An antibody Fv against a thioredoxin from Oxalobacteraceae

A tryptophan sits in a loop just ahead of the target's Cys-Gly-Ser-Cys motif, offering a broad aromatic face near a stretch rich in acidic residues. The target is a thiol-disulfide isomerase/thioredoxin from Oxalobacteraceae, possibly one domain of it, and the binder is an antibody Fv. All structures here are computed, and effects on binding are inferred from those models without any measurement.

Target sequence: MPVLIIDNENRPQLAQILAEDGWVVACLCAAWCGSCREYQTSFTALAHRHPDTRFVWIDIEDQADLMDDLDVDNFPTLLIQRGQIVTFLGPVELDLRLAERIFLAQHTKNPAELAADAFSTAERRKWQSNGNLVLRLQNSASKMSAE

Starting design: VH: EVQLVQSGPELKKPGASVKVSCKASGYTFTEGKINWVRQAPGQGLEWMGWIGTSNSKTTYADDFKGRFVFSLDTSVSTAYLQISSLKAEDTAVYYCERRRYDSNWGQGTLVTVSS VL: DIQVTQSPSSLSASVGDRVTITCITSTDKFFELNWYQQKPGKVPKLLISGASILQPGVPSRFSGSGSGTDFTLTISSLQPEDVATYYCLQITIKFSTFGQGTKVEIK

Co-folded model of the target and the binder:
């Protein structure tokens, strides 16, 4: 599958995948970041190798209403989520092999293992409240509808 | 073509306020952020902070917390810098800047604060 | 508090000389480092992004290198139109910090 570049029109696609307990791998970046531009080729290659998972690209400055309070201090950053569980949130090196290892370490786990890991440390628990795309998509949609 | 067009020069007395405008064109204004940069006469560039154009979230450098306020009017694709309680040391050229894979600068606005 | 130190603060060189400007940051956290040129009376112009990526229309005599905390802008053969003040800019997700600038003049 091609990488989905998140914009205001395609957020429902992302929400639907997660609502169906699907896997999403998001790369968090900004346009001014040269490391991000270099990484985009590797991320696209990774997406091609794993067509059963939805790979998305999120510019956190263009999508600031969705992402603005996420505590990201480095680029590129991977956010890996299945359904409502954030399985990984962290910076990555510009190496396709490392990113794939991180993805497969999450993707091979069953739901009970993923849930156990999600609460295993204070940092991982913080991922669930802070990095959860389902919550962020719901909050963004609710805010627009309330008008 | 991306353009940032700033309001004209201002001459003010100490204690007054000023509002500098930065009108953007040639791109989707609500993507990214607008940076503000100060350059006092004969001095270097000084980053003041930014405003996110999709959510109006602001970040200020430490030296610019207080009297300096960034704002937007997205209906006219315009960012604003307001400086209150002007002091002589606020005399400078103020730039707006859009930074993505390139860098686009306004022409600068000279604010002069003099008795 | 992130600090960015440029050196030298000024330099004077002959046409054709190799010029080197150094930018040292107080942190090696992942970030973007850009180089800007400001000619007298003009707005700043981006020369190099990502430490080493030359912007379109910038002469090939300009180059950038470095990683971690140490970065260098090089002008391989100084030309009269290169008289300007040069700034490095460190960019993080929240903050940006300019170096103090390096004024380049012709002897």

Numbering is sequential along each chain and follows no antibody scheme. The tryptophan is target Trp32, met at the outset by heavy-chain Arg99 and light-chain Glu32 and Ile91. Each variant is compared with the parent sequence, meaning the best design up to that point.

1. The heavy-chain p.Ser54Arg form of the binder is predicted to grip the target more tightly. In CDR-H2, the serine only grazes target Glu61, Asp62, Ala64 and Asp65. Arginine reaches far enough to hydrogen-bond to target Asn8 and the backbone of Asp62, and to lie against Ala64 and Asp65. It also brings its positive charge close to target Arg11, but the added contacts apparently outweigh that repulsion. The mutation is carried into the parent sequence.

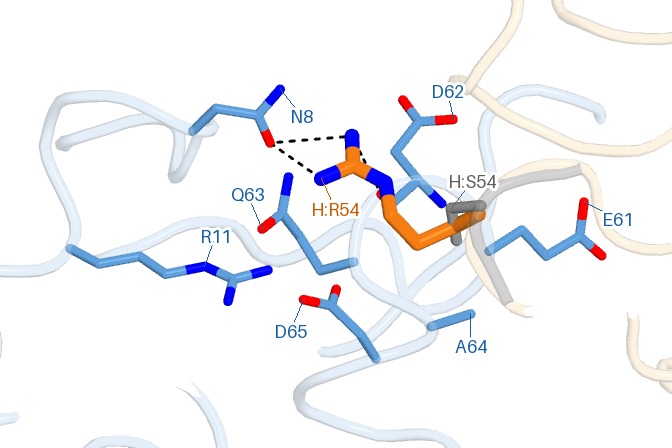
Heavy-chain p.Ser54Arg near target Asn8, Arg11, Asp62, Ala64 and Asp65, with the old side chain in gray, the new one in orange and target residues in blue. The close-ups each come from a single predicted structure, whose polar contacts are dashed; only those that persist from model to model count as bonds in the text.

2. Light-chain p.Ile93Phe likely makes the Fv a far looser binder than the parent sequence. This CDR-L3 isoleucine nestles against target Trp32 and the loop from Val72 to Phe75. With phenylalanine, no reliable complex emerges, so there are no new contacts to read. My inference is that the space suits a compact, branched side chain and cannot take a longer, rigid ring. Isoleucine stays.

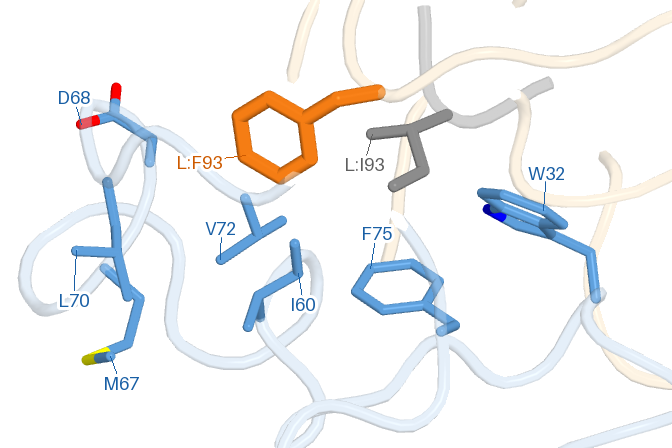
Light-chain p.Ile93Phe with target Trp32, Val72 and Phe75 among the surrounding residues.

3. In the heavy-chain p.Arg100Glu variant, predicted recognition of the target is much poorer. Arg100, in CDR-H3, rests on target Ala31 and forms a salt bridge with Asp62. The variant cannot be placed on the target with any confidence. Reversing the charge removes the partner of Asp62 and would set one carboxylate against another, a plausible source of the loss. The mutation is dropped.

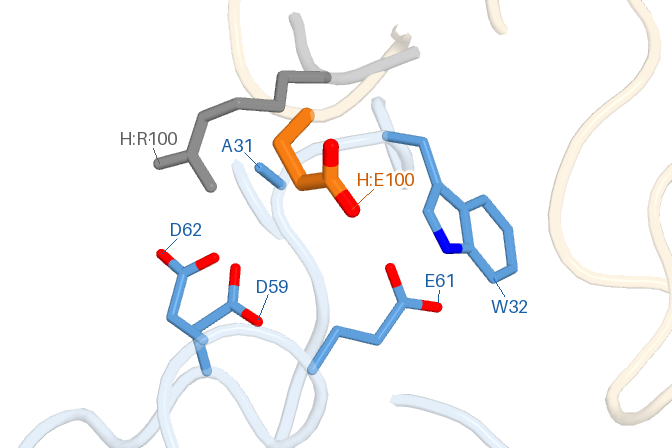
Heavy-chain p.Arg100Glu laid onto the parent's pose, near target Ala31, Asp59, Glu61 and Asp62.

4. Introducing heavy-chain p.Arg100Phe is expected to lower binding sharply. Again the model finds no convincing pose. Phenylalanine has the bulk to cover target Ala31 and carries no repelling charge, but it cannot pair with Asp62. This suggests that losing the arginine is costly in itself, even without an acid in its place. The parent sequence is unchanged.

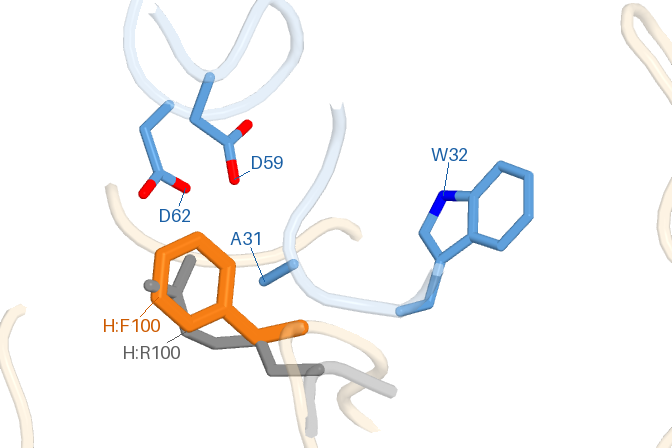
Heavy-chain p.Arg100Phe laid onto the parent's pose, beside target Ala31, Trp32, Asp59 and Asp62.

5. Introduced into the parent sequence, heavy-chain p.Arg99Lys produces a predicted loss in binding. Both side chains lie against target Trp32 from CDR-H3, and the visible change is in CDR-L1. Light-chain Phe30 lets go of target Cys33, Asn74 and Phe75, while light-chain Phe31 moves onto Trp32, Val72 and Asp73. Lysine keeps the charge but lacks the flat guanidinium group, which may suit the indole better and help hold the neighbouring loops in place. Arginine is retained.

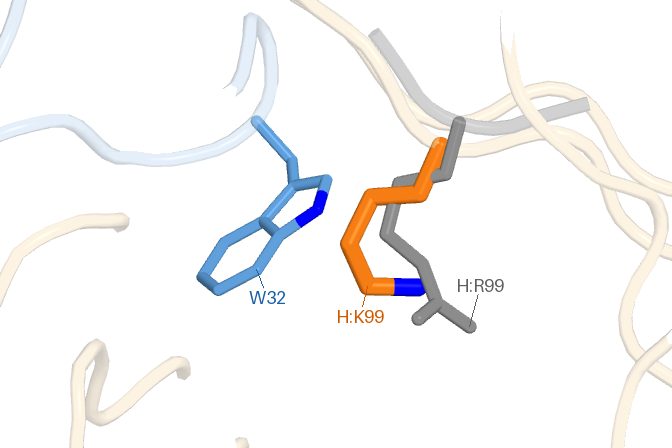
Heavy-chain p.Arg99Lys beside target Trp32.

6. Should heavy-chain p.Tyr101Glu be made, recognition of the target is predicted to improve. The CDR-H3 tyrosine leans on Arg37, in a target helix, and the glutamate does the same. It is tempting to credit the opposite charges, but the model shows no salt bridge, and the contacts do not explain the gain. Perhaps the site is simply more comfortable without a bulky ring. Glu101 joins the parent sequence.

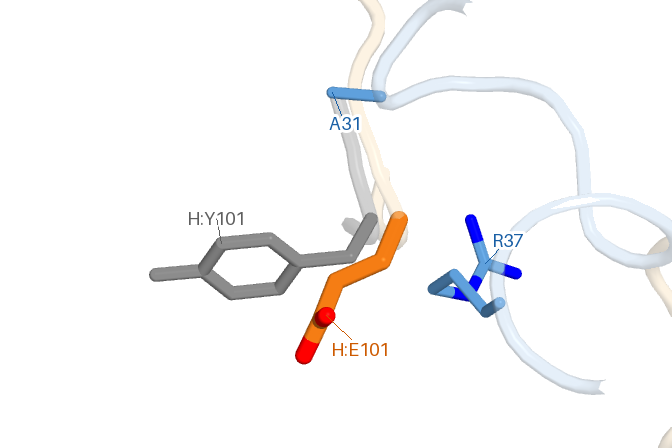
Heavy-chain p.Tyr101Glu with target Ala31 and Arg37.

7. The light-chain p.Phe30Trp form is modelled as gripping the target about as tightly as the parent. In CDR-L1, phenylalanine touches target Trp32, Cys33, Asn74 and Phe75. Tryptophan keeps Asn74, gives up the others and reaches Pro91 instead. The larger ring seems to trade one patch of surface for another of similar worth, and the parent keeps its phenylalanine.

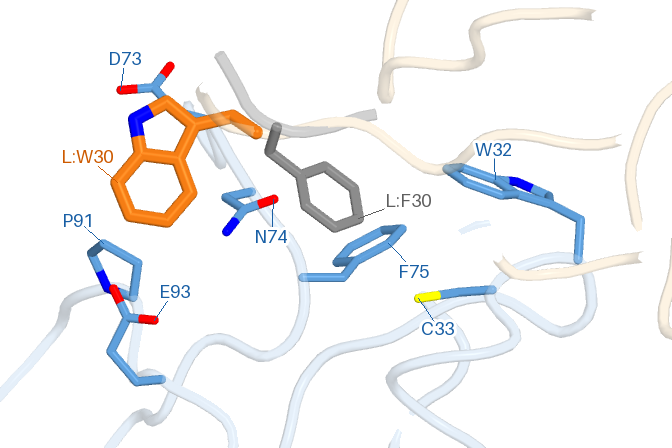
Light-chain p.Phe30Trp among target Trp32, Cys33, Asn74, Phe75 and Pro91.

8. Heavy-chain p.Gly32Ser likely leaves the Fv a much looser binder. This CDR-H1 glycine hydrogen-bonds through its backbone to target Asp62, and the serine variant has no dependable pose. Serine could in principle make the same backbone bond, so I suspect either that there is no room for a side chain or that the loop needs a conformation accessible mainly to glycine. Glycine stays.

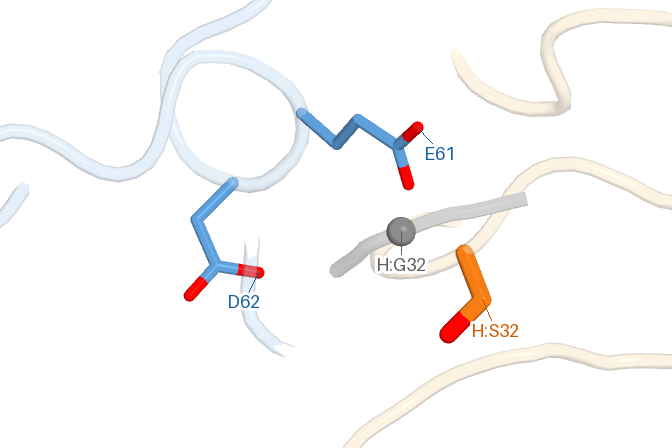
Heavy-chain p.Gly32Ser next to target Glu61 and Asp62.

9. In the heavy-chain p.Lys57His variant, computed recognition of the target is poorer. Lys57, in CDR-H2, forms a salt bridge with target Asp68, whereas histidine touches that aspartate and hydrogen-bonds to it. Elsewhere, heavy-chain Arg54 gains a salt bridge with target Asp65, and light-chain Glu32 loses a hydrogen bond to target Ser35. A mostly neutral imidazole is probably a weaker partner for Asp68 than a charged amine, though the other shifts may contribute. Lysine is kept.

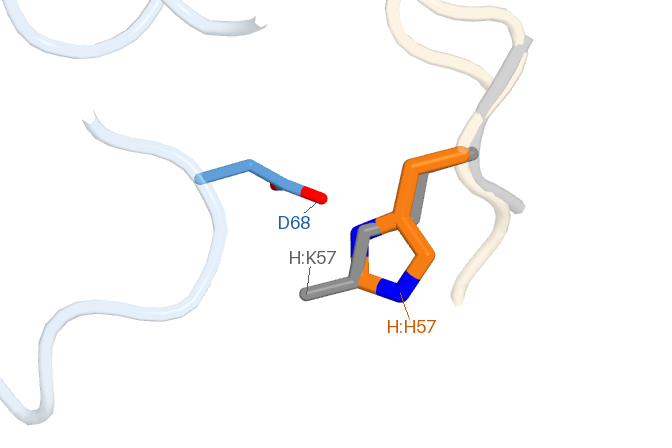
Heavy-chain p.Lys57His beside target Asp68.

10. Introducing heavy-chain p.Gly32Lys is predicted to lower binding severely. A positive charge might seem well placed beside target Glu61 and Asp62, yet the model no longer settles on a complex. Any attraction apparently fails to make up for disturbing the close approach of the glycine backbone to Asp62. The variant is set aside.

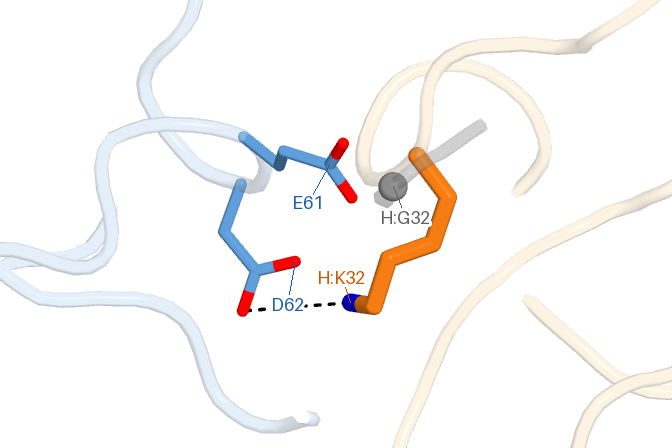
Heavy-chain p.Gly32Lys near target Glu61 and Asp62.

11. Placed in the parent sequence, heavy-chain p.Gly32Val produces a large computed loss in binding. No trustworthy pose remains in which to look for the hydrogen bond to target Asp62. Valine branches right beside the backbone, so it would aggravate either crowding or conformational strain. The parent keeps glycine.

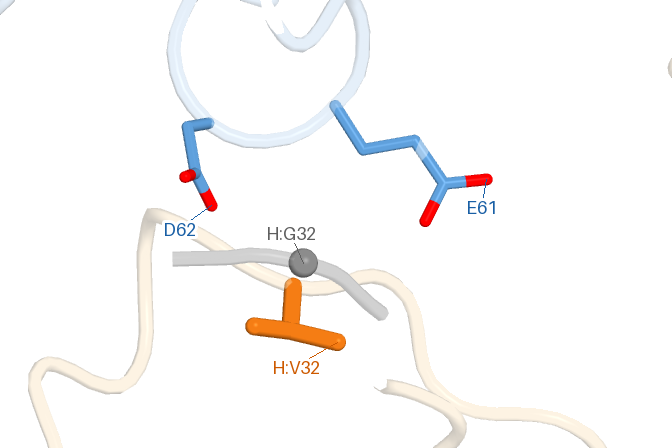
Heavy-chain p.Gly32Val with target Glu61 and Asp62.

12. Should heavy-chain p.Arg100Pro be made, recognition of the target is expected to deteriorate greatly. The modelled complex is again too uncertain to inspect. Proline cannot replace the salt bridge to target Asp62, and it also constrains the CDR-H3 backbone. Since glutamate and phenylalanine fare similarly, the missing arginine is the simplest common explanation. Arg100 remains.

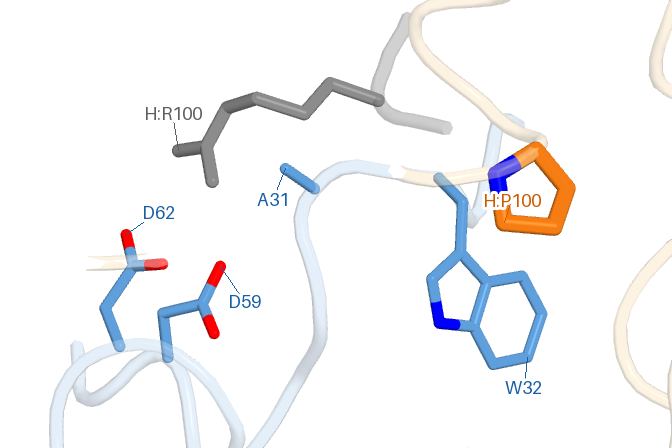
Heavy-chain p.Arg100Pro laid onto the parent's pose, near target Ala31, Trp32, Asp59 and Asp62.

13. The light-chain p.Thr92Leu form is predicted to hold the target about as tightly as the parent. Although its CDR-L3 neighbours Ile91 and Ile93 both press on target Trp32, the threonine only brushes it, and leucine does no more. The extra hydrophobic bulk seems to find nothing to bury itself against. The mutation is not carried forward.

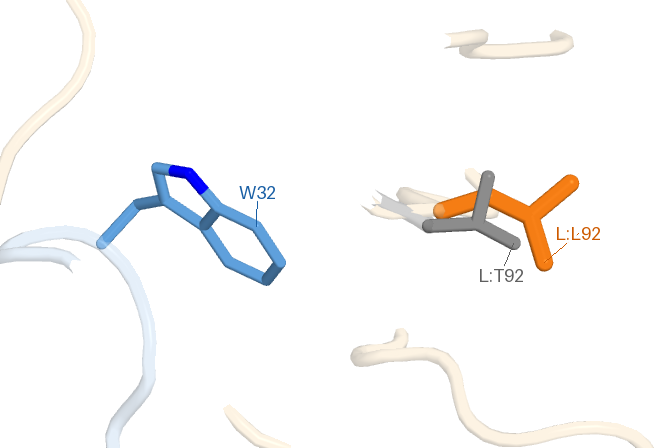
Heavy with no added contact or not, light-chain p.Thr92Leu is shown beside target Trp32.

14. Heavy-chain p.Glu101Ala likely makes the binder neither appreciably tighter nor looser. Alanine still touches target Arg37 and adds a backbone-to-backbone hydrogen bond with Ala31. Meanwhile, light-chain Ile53 gains contact with target Glu38, and light-chain Phe30 loses contact with Cys33. The carboxylate thus looks dispensable, which fits the idea that the earlier gain at this position comes from shedding the tyrosine ring. Glutamate stays in the parent sequence.

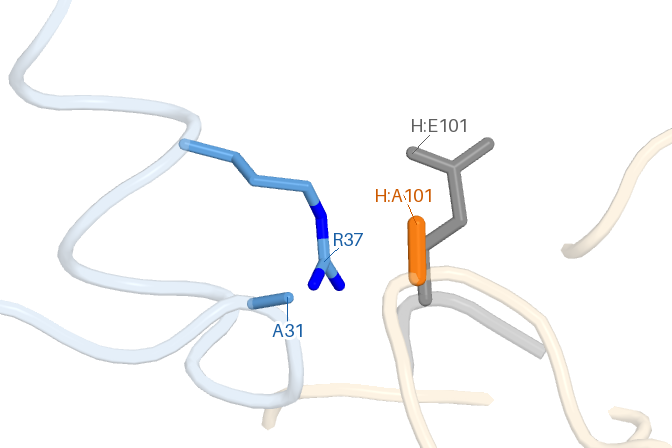
Heavy-chain p.Glu101Ala with target Ala31 and Arg37.

15. In the heavy-chain p.Gly32Leu variant, predicted recognition of the target is far poorer. As with serine, lysine and valine, there is no credible pose. Small polar, charged and hydrophobic replacements all behave alike, which suggests that the backbone contact with target Asp62 depends on having no side chain here at all. Glycine is retained.

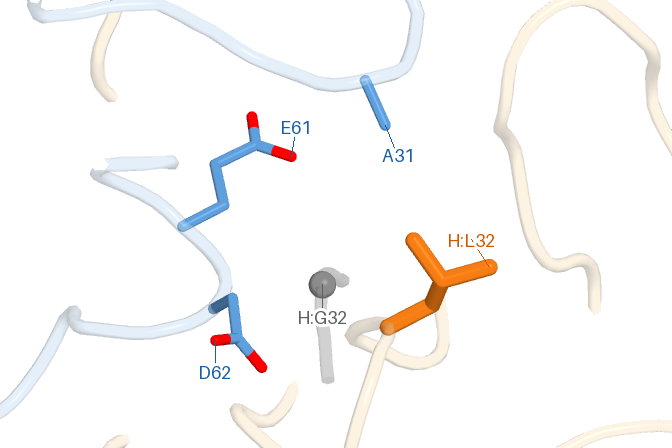
Heavy-chain p.Gly32Leu near target Ala31, Glu61 and Asp62.

16. Introducing heavy-chain p.Glu31Asn is expected to raise binding to the target. The CDR-H1 glutamate lies against target Asp62, putting like charges close together. Asparagine keeps the contact without the charge, and heavy-chain Arg100 now forms a salt bridge with target Asp59 as well as Asp62. Relief of the repulsion probably explains the gain, with help from the added ion pair. The mutation is kept.

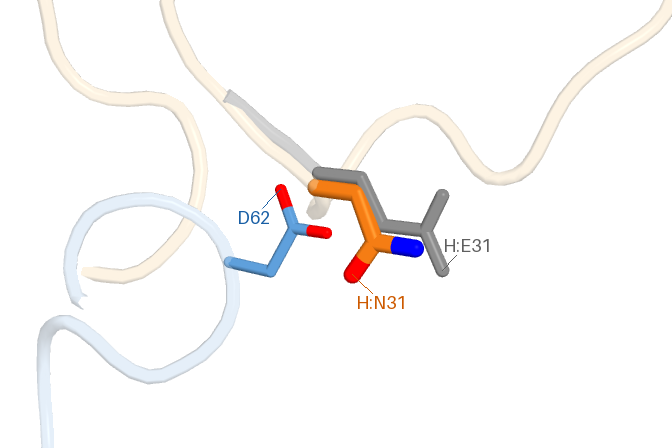
Heavy-chain p.Glu31Asn beside target Asp62.

The best design overall carries heavy-chain p.Glu31Asn, p.Ser54Arg and p.Tyr101Glu, with the light chain unchanged. Its interface is modelled with confidence, and it is predicted to bind far better than the starting design.

Final design: VH: EVQLVQSGPELKKPGASVKVSCKASGYTFTNGKINWVRQAPGQGLEWMGWIGTRNSKTTYADDFKGRFVFSLDTSVSTAYLQISSLKAEDTAVYYCERRREDSNWGQGTLVTVSS VL: DIQVTQSPSSLSASVGDRVTITCITSTDKFFELNWYQQKPGKVPKLLISGASILQPGVPSRFSGSGSGTDFTLTISSLQPEDVATYYCLQITIKFSTFGQGTKVEIK

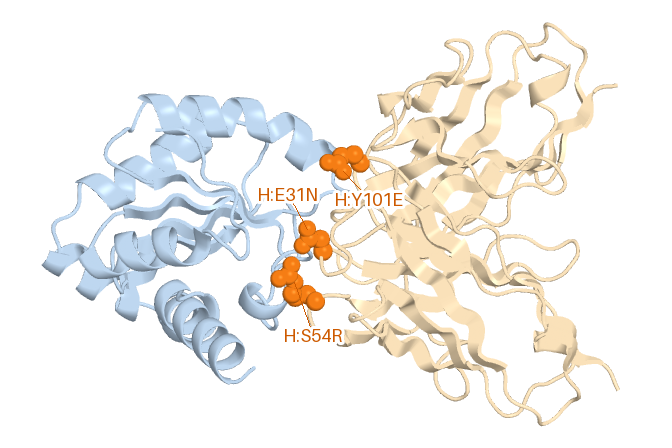
The whole final complex, with the target in pale blue, the binder in pale orange and the side chains that differ from the start as orange spheres.

Along the target's acidic stretch, the predictions favor positive or neutral partners. Target Asp62 is the focus, met by the backbone of heavy-chain Gly32, a neutral asparagine at heavy-chain position 31, and heavy-chain Arg100, which also pairs with target Asp59. Heavy-chain Arg54 supplies the reach to hydrogen-bond with target Asn8 and the Asp62 backbone, and heavy-chain Lys57 pairs with target Asp68. Heavy-chain Lys33 pairs with target Glu61, though no variant tests it.

Around target Trp32 and the Val72 to Phe75 loop, the models favor close packing, with arginine at heavy-chain position 99, isoleucine at light-chain position 93 and either aromatic tried at light-chain position 30. Light-chain Glu32 and Ile91 also contact Trp32 but are untested. Facing target Arg37, heavy-chain position 101 appears to prefer something smaller than tyrosine, charged or not, while light-chain position 92 accepts threonine or leucine.

The predictions argue most strongly against adding a side chain at heavy-chain position 32, giving up heavy-chain Arg100, or putting phenylalanine at light-chain position 93. Less strongly, they disfavor lysine for heavy-chain Arg99, histidine for heavy-chain Lys57, and an acidic side chain at heavy-chain position 31, beside target Asp62.